The target is an ABC transporter domain-containing protein from Streptomyces.

Target sequence: MFWDDTDLATADAESVWRHVGLVPQQHGHWPLAARENITLGQPRGHTDERVWDAAERVGMADVLRGLPDQLSTLLARSVWGGHELSGGQWQRLACARAMYREPAVLVLDEPTSEMDARGEHQIFRELRAMAPDRITVVVTHRLDNVRMADRVLVLDHGRIREEGSFDELVAADGSLLAELYELSQDR

Starting binder sequence: MSYKEILKVKDYEFTFIIEGDELLIAVRDKDGYPEFLKLKNIDYESAKRIIKFLIELIKKAFQ

A model of the two together, with the target as the first chain:
């Protein structure tokens, strides 16, 4: 009686762990070490390599290296002996948490609202780099990086006004997306 | 108005709920805690269209 144990061991490596990630605008600020804020108690691999990789992708690696205990630094209110992050740093950490899990489907609600333009562009580039193998949905009010999307739904006063690819919408006469995008670029 | 739809795919169960002007998206696997996302300021008919769109994308992602 022989199972194909080699296939099971190989399959355990990477191909069976397809996850889903939902990143709300009001994401958790967990009073845990930085490492655990990214892994949420489900570490991948035997070292911190994947944790550092996720932190690097979202621009948090230098911040974490600068902390007194790096990945072991408690991220809690300073009155409780922890280190406090800014809102934009928490947003980056929430994105790292999502990317660390390598989800097949990722939905993010306003993931960059507290970032400057450079930080936002970095996050969208990383989300786009993941996209060939994944479905990524971003809800945002900021148009600077919308051209990276394969499909766009334009809502106005809670109602869908337009749907299509970026190229289809900007080529259409009277498109709301085209108008708003040009205005956002012509400042 | 309210609306609920459930999609089961692989080891995941997605629950989509429309309540007022909010769309709740929840997902759970057989072993984990559910994760939640709430999108606000979406009218009922647009939320239903978004649910259809998400279901199509999710099904493609797990094919």
């Amino acid at each position: 009686m022989f199972w194909d144990d080699t296939d099971l061991a190989t399959a355990d490596a990477e191909s069976v762990w397809r996850h889903v990630g939902l990143v709300p605008q009001q994401h958790g600020h967990w009073p845990l070490a930085a490492r655990e804020n990214i892994t949420l108690g489900q570490p991948r691999g035997h070292t911190d390599e994947r944790v550092w990789d996720a932190a690097e992708r979202v621009g948090m690696a230098d911040v974490l290296r600068g902390l007194p205990d790096q990945l072991s630094t408690l991220l809690a209110r300073s009155v409780w002996g922890g280190h406090e992050l800014s809102g934009g740093q928490w947003q980056r950490l929430a994105c790292a948490r999502a990317m660390y899990r390598e989800p097949a489907v990722l939905v993010l609600d306003e993931p960059t609202s507290e970032m400057d333009a450079r930080g936002e562009h970095q996050i969208f580039r990383e989300l786009r780099a993941m996209a060939p193998d994944r479905i990524t949905v971003v809800v945002t009010h900021r148009l600077d990086n919308v051209r990276m999307a394969d499909r766009v739904l334009v809502l106005d006063h809670g109602r869908i006004r337009e749907e299509g690819s970026f190229d289809e919408l900007v080529a259409a006469d009277g498109s709301l997306l085209a108008e708003l995008y040009e205005l956002s670029q012509d400042r | 108005m309210s609306y609920k739809e459930i999609l089961k795919v692989k080891d995941y169960e997605f629950t989509f709920i429309i309540e007022g002007d909010e769309l709740l998206i929840a997902v759970r696997d057989k072993d984990g805690y559910p994760e939640f996302l709430k999108l606000k300021n979406i009218d009922y008919e647009s939320a239903k269209r978004i649910i259809k769109f998400l279901i199509e994308l999710i099904k493609k992602a797990f094919q």

All structures and binding effects described here are predicted by computation, and none has been measured.

## Step 1: F62Q

After F62Q, the binder is predicted to lose affinity relative to the starting design, our first reference. F62, near the end of the binder's helix, rests against the target's V20. Glutamine replaces its aromatic ring with a polar amide, probably a poor partner for valine, though the variant cannot be placed reliably on the target. F62 stays.

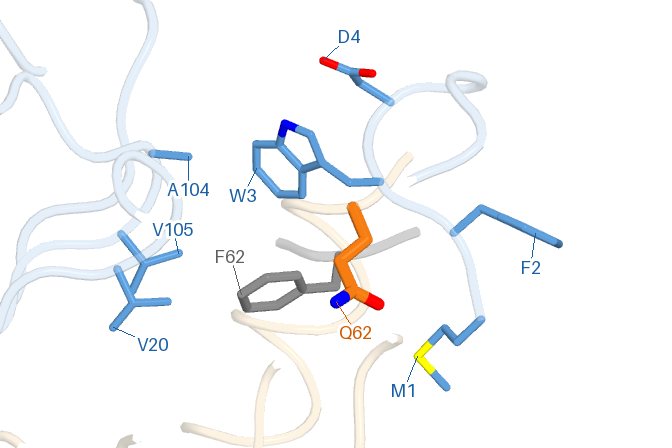
F62Q near the target's V20, A104 and V105, with the old side chain in gray, the new one in orange and target residues in blue. Throughout, dashed lines are the polar contacts of just the one model drawn; some don't hold up in repeat predictions, and the text doesn't count them.

## Step 2: I50V

The I50V form is predicted to grip the target less tightly. The binder's helical I50 lies against the target's I160. Valine is also nonpolar but one carbon smaller, so it may fill this space less well. The variant's modelled position is too uncertain to confirm that, and I50 is retained.

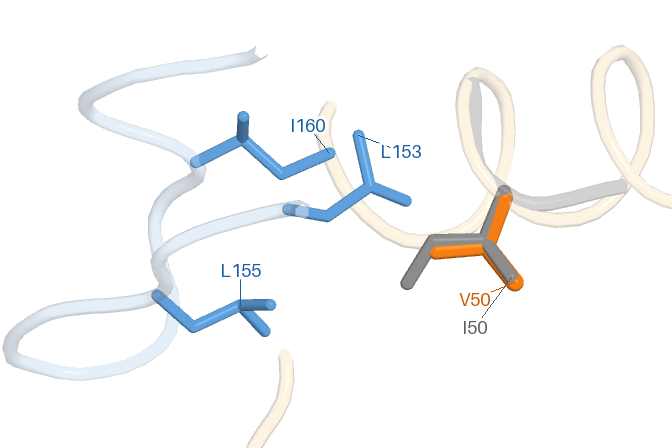
I50V beside the target's L153, L155 and I160.

## Step 3: L37F/I50P

Per the model, L37F/I50P probably impairs recognition severely, and no dependable complex emerges. L37, on the binder's fourth strand, nestles among the target's L22, P24, V107 and D109, where phenylalanine may be too bulky. Proline at 50 removes a backbone NH and may disrupt the helix facing the target's I160. Either could be responsible, and neither is kept.

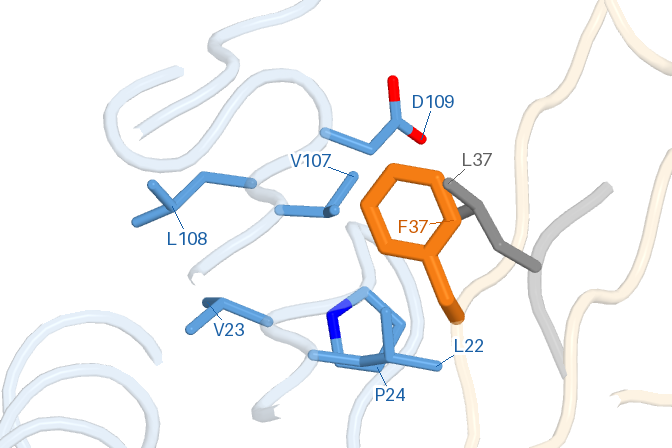
L37F among the target's L22, P24, V107 and D109.

## Step 4: F14R/F53K

Variant F14R/F53K is predicted to be strongly affinity-lowering. F14, on the binder's second strand, covers the target's V20, while the helical F53 meets the target's R151 and L153. Both rings give way to positive charges, which are costly to bury against nonpolar residues. That explanation is an inference, since the variant's placement is unresolved. Both phenylalanines remain.

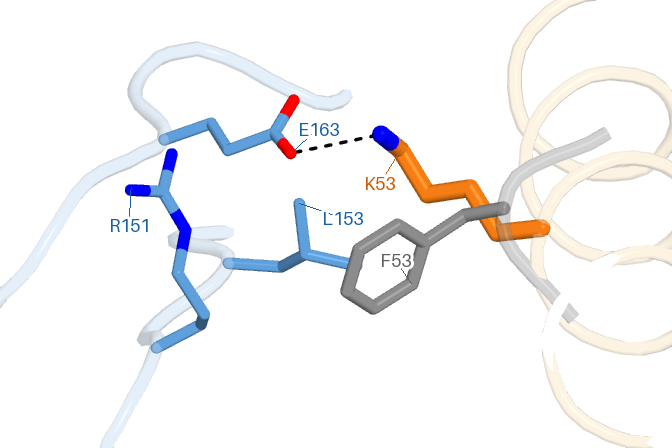
F53K near the target's R151, L153 and E163.

## Step 5: F36K

The F36K variant is expected to gain affinity. Position 36, on the binder's fourth strand, only grazes the target's L22 and P24, whether it holds phenylalanine or lysine. The neighbouring binder residue E35 now leans against L22, but the contacts do not clearly explain the gain. Lysine may simply suit a position that buries little against the target. F36K becomes the reference.

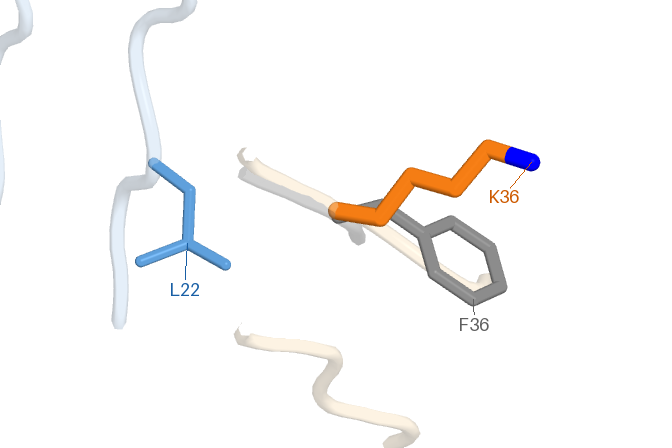
F36K beside the target's L22.

## Step 6: F62Y

After F62Y, the model predicts a large loss in affinity. The reference's F62 sits against the target's R18 and V20, whereas tyrosine merely brushes H19, V20 and A104. The binder's Y12 gains a hydrogen bond to the target's H19 backbone, but its I58 loses contact with V105. Together with F62Q, this suggests that the site tolerates polar groups poorly. F62 stays.

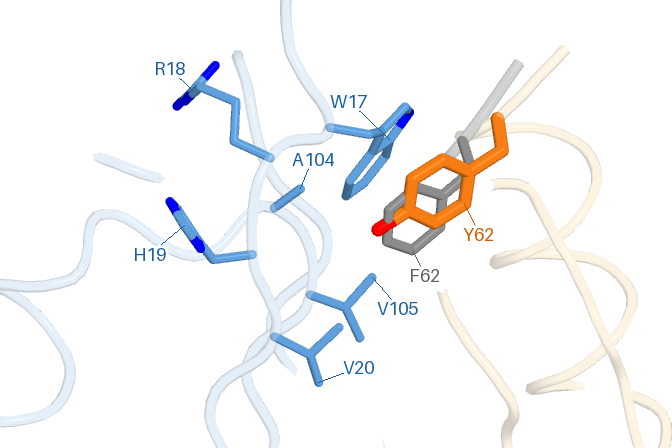
F62Y near the target's R18, H19, V20 and A104.

## Step 7: D43W

The D43W form is predicted to grip the target about as tightly as the reference. D43, in the loop before the binder's helix, touches the target's G158 and R159 and forms a salt bridge with the latter. Tryptophan gives up that bridge but still lies against R159 and keeps the backbone-to-backbone hydrogen bond with G158. The charge here therefore seems dispensable. The reference is unchanged.

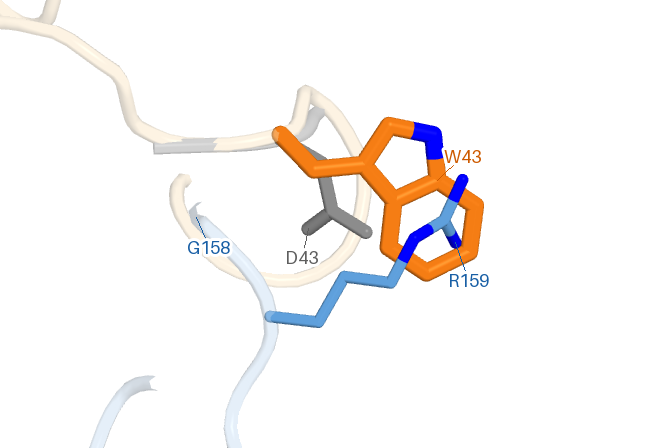
D43W beside the target's G158 and R159.

## Step 8: I50A/L57Q

In the model, I50A/L57Q probably weakens recognition greatly, leaving the binder's position uncertain. These helical residues normally meet the target's I160 and I135, respectively. Alanine removes most of one hydrophobic side chain, and glutamine makes the other polar. Both plausibly loosen the helix's hold, but their effects cannot be separated. The pair is discarded.

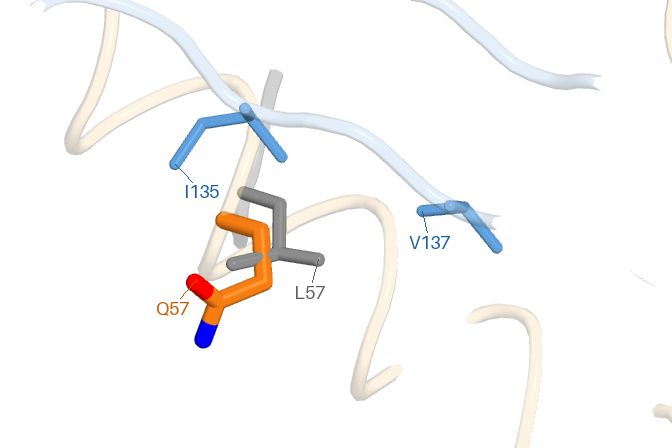
L57Q near the target's I135 and V137.

## Step 9: I50M/I58L

Variant I50M/I58L is computed to be sharply affinity-lowering, with no trustworthy bound arrangement. In the reference helix, I50 contacts the target's I160 and I58 contacts its V105. Both replacements are hydrophobic, but neither branches next to the backbone as isoleucine does. Shape may therefore matter at one or both sites. The isoleucines are retained.

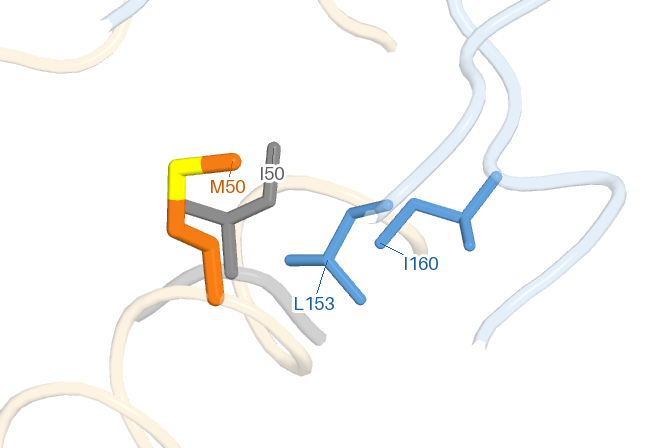
I50M beside the target's L153 and I160.

## Step 10: L37N

The L37N variant is predicted to lose much of its affinity. Of leucine's target partners L22, P24, V107 and D109, asparagine keeps only V107. The binder shifts, with Y12 and F14 leaving the target's V20 and V27 leaving L22. New contacts with the target's A104, V107 and I135 evidently do not compensate. L37 appears to be a hydrophobic anchor, and it stays.

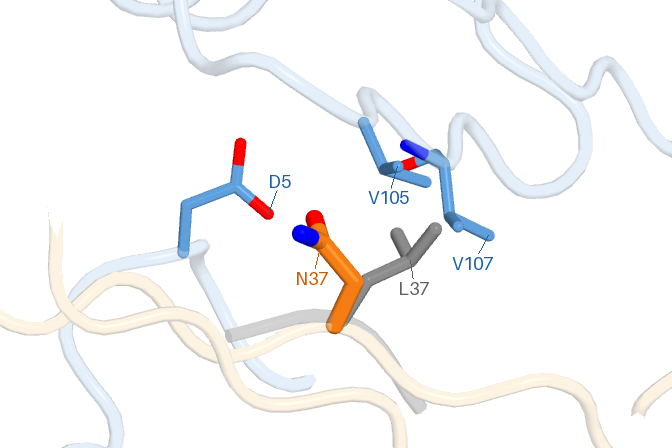
L37N near the target's D5, V105 and V107, with the old binder laid onto the new pose.

## Step 11: R49V

After R49V, the binder is expected to show a gain in affinity. R49, on the helix, touches the target's I160 and forms a salt bridge with E163. Valine keeps the I160 contact and forfeits the bridge. A compact nonpolar group may suit I160 better than a long, flexible, charged one, and exposed salt bridges often contribute little. R49V joins F36K in the reference.

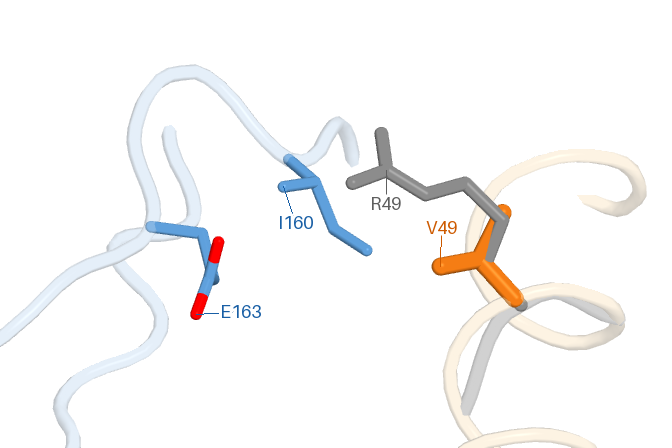
R49V beside the target's I160 and E163.

## Step 12: K36R/S46T

The K36R/S46T form is predicted to grip the target far less tightly. Arginine at 36, like lysine, only skims the target's L22 and P24. The helical S46 lies against the target's R159 and I160 and hydrogen-bonds to the I160 backbone. Threonine bonds to the G158 backbone instead, adding contact with that residue. Meanwhile, the binder's I25 and I42 lose the target's L22 and L155, respectively. The extra methyl group may crowd the site, but S46T is not tested alone. Neither mutation is kept.

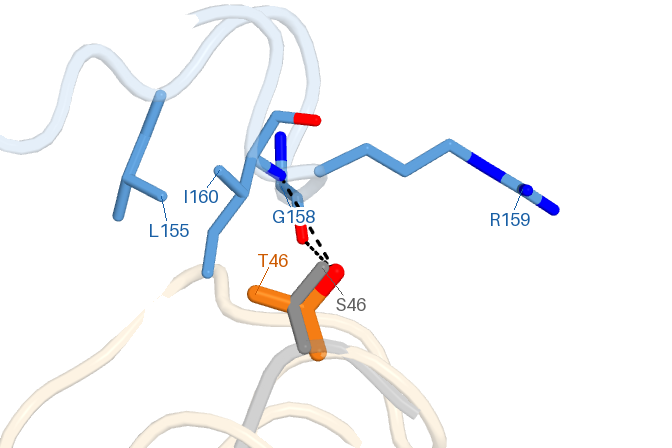
S46T among the target's L155, G158, R159 and I160.

## Step 13: L39I

Per the model, L39I probably causes a severe loss of recognition. L39, on the binder's fourth strand, reaches the target's D109 and V139. Isoleucine is the same size but branches closer to the backbone, which may spoil the fit. The variant's placement is too doubtful to show how. L39 remains.

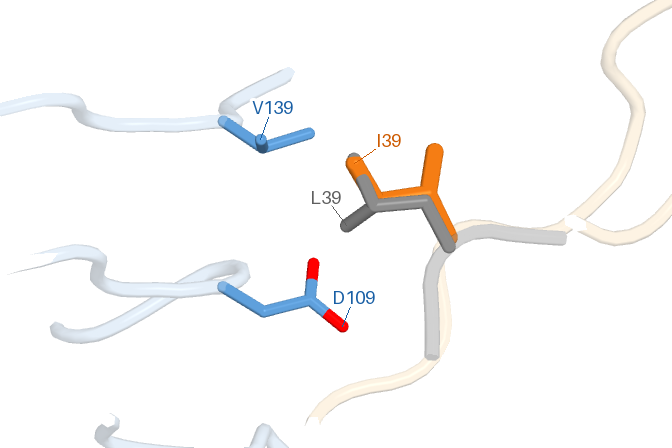
L39I beside the target's D109 and V139.

## Step 14: D31E

Variant D31E is predicted to be roughly affinity-preserving. Neither residue at this binder loop position makes lasting contact with the target, and the charge is unchanged. Elsewhere, the binder's D43 loses its salt bridge with the target's R159, again suggesting that this pairing matters little. D31E is not carried forward.

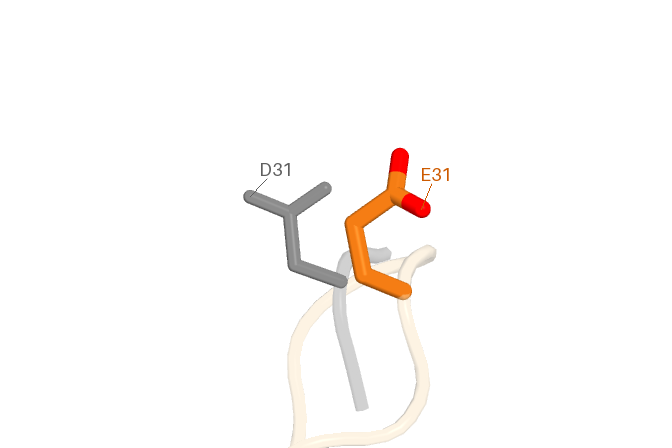
D31E, with no target residue close enough to be drawn.

## Step 15: E35Q/D43E

The E35Q/D43E variant is expected to gain affinity. On the binder's fourth strand, E35 touches the target's L22 and hydrogen-bonds to its backbone. Glutamine retains both interactions and also bonds to the V20 backbone, plausibly because its amide can donate as well as accept hydrogen bonds. E43 keeps the backbone bond to the target's G158 and the salt bridge with R159, though it fits less closely against G158. The binder's K30 gains contact with the target's W17, while its V27 leaves V20. The credit cannot be divided, and both mutations enter the reference.

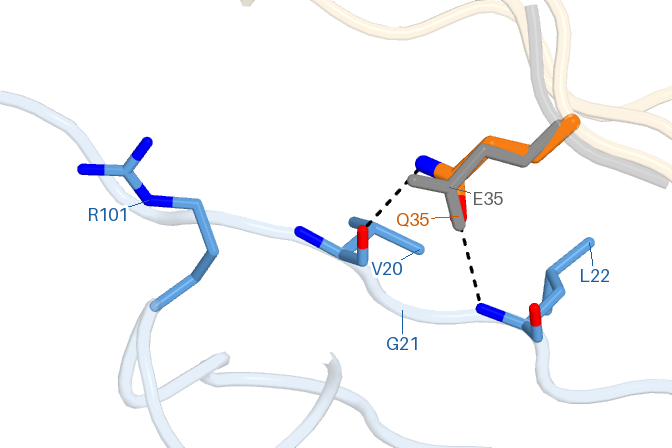
E35Q near the target's V20, G21, L22 and R101.

## Step 16: Q35T

After Q35T, a large drop in affinity is predicted. Threonine, probably too short, loses the hydrogen bonds to the target's V20 and L22 backbone and makes only glancing contact with L22. The binder shifts, and its K30, L37 and F62 part from the target's W17, D109 and V105, respectively. Its A61 gains contact with the target's A104, apparently too little to compensate. Q35 stays.

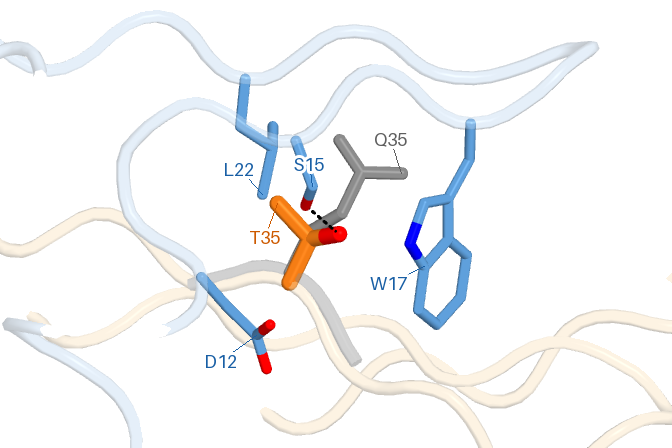
Q35T near the target's D12, S15, W17 and L22, with the old binder laid onto the new pose.

## The resulting design

The best design is E35Q/F36K/D43E/R49V. It is predicted to bind far better than the starting binder, with a confidently modelled interface.

Final binder sequence: MSYKEILKVKDYEFTFIIEGDELLIAVRDKDGYPQKLKLKNIEYESAKVIIKFLIELIKKAFQ

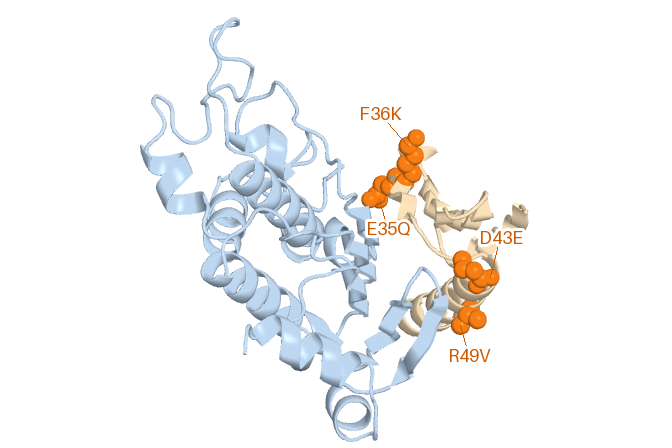
The final complex, with the target in pale blue, the binder in pale orange and side chains that differ from the start as orange spheres.

## What this target wants

The predictions favor closely fitted hydrophobic side chains over the target's strands. On the binder's sheet, that means leucine at 37 against the target's L22, P24 and V107, and leucine at 39 against V139. On the helix, it means valine at 49 against the target's I160, isoleucine at 50 near L153 and I160, and phenylalanine at 62 against V20 and V105. The binder's F14, F53, L57 and I58 extend this surface, although they are mutated only in pairs.

The favored polar residues reach the target's backbone: glutamine at 35 bonds to V20 and L22, and serine at 46 to I160. The binder's own backbone at 43 bonds to the target's G158 with every side chain tried. Salt bridges to the target's R159 and E163 appear dispensable, and lysine is preferred to phenylalanine at the binder's peripheral position 36.

The predictions argue against putting polar or charged groups into the hydrophobic contacts, shortening residue 35, or assuming that similar side chains are interchangeable, as I50V, L39I and F62Y all illustrate.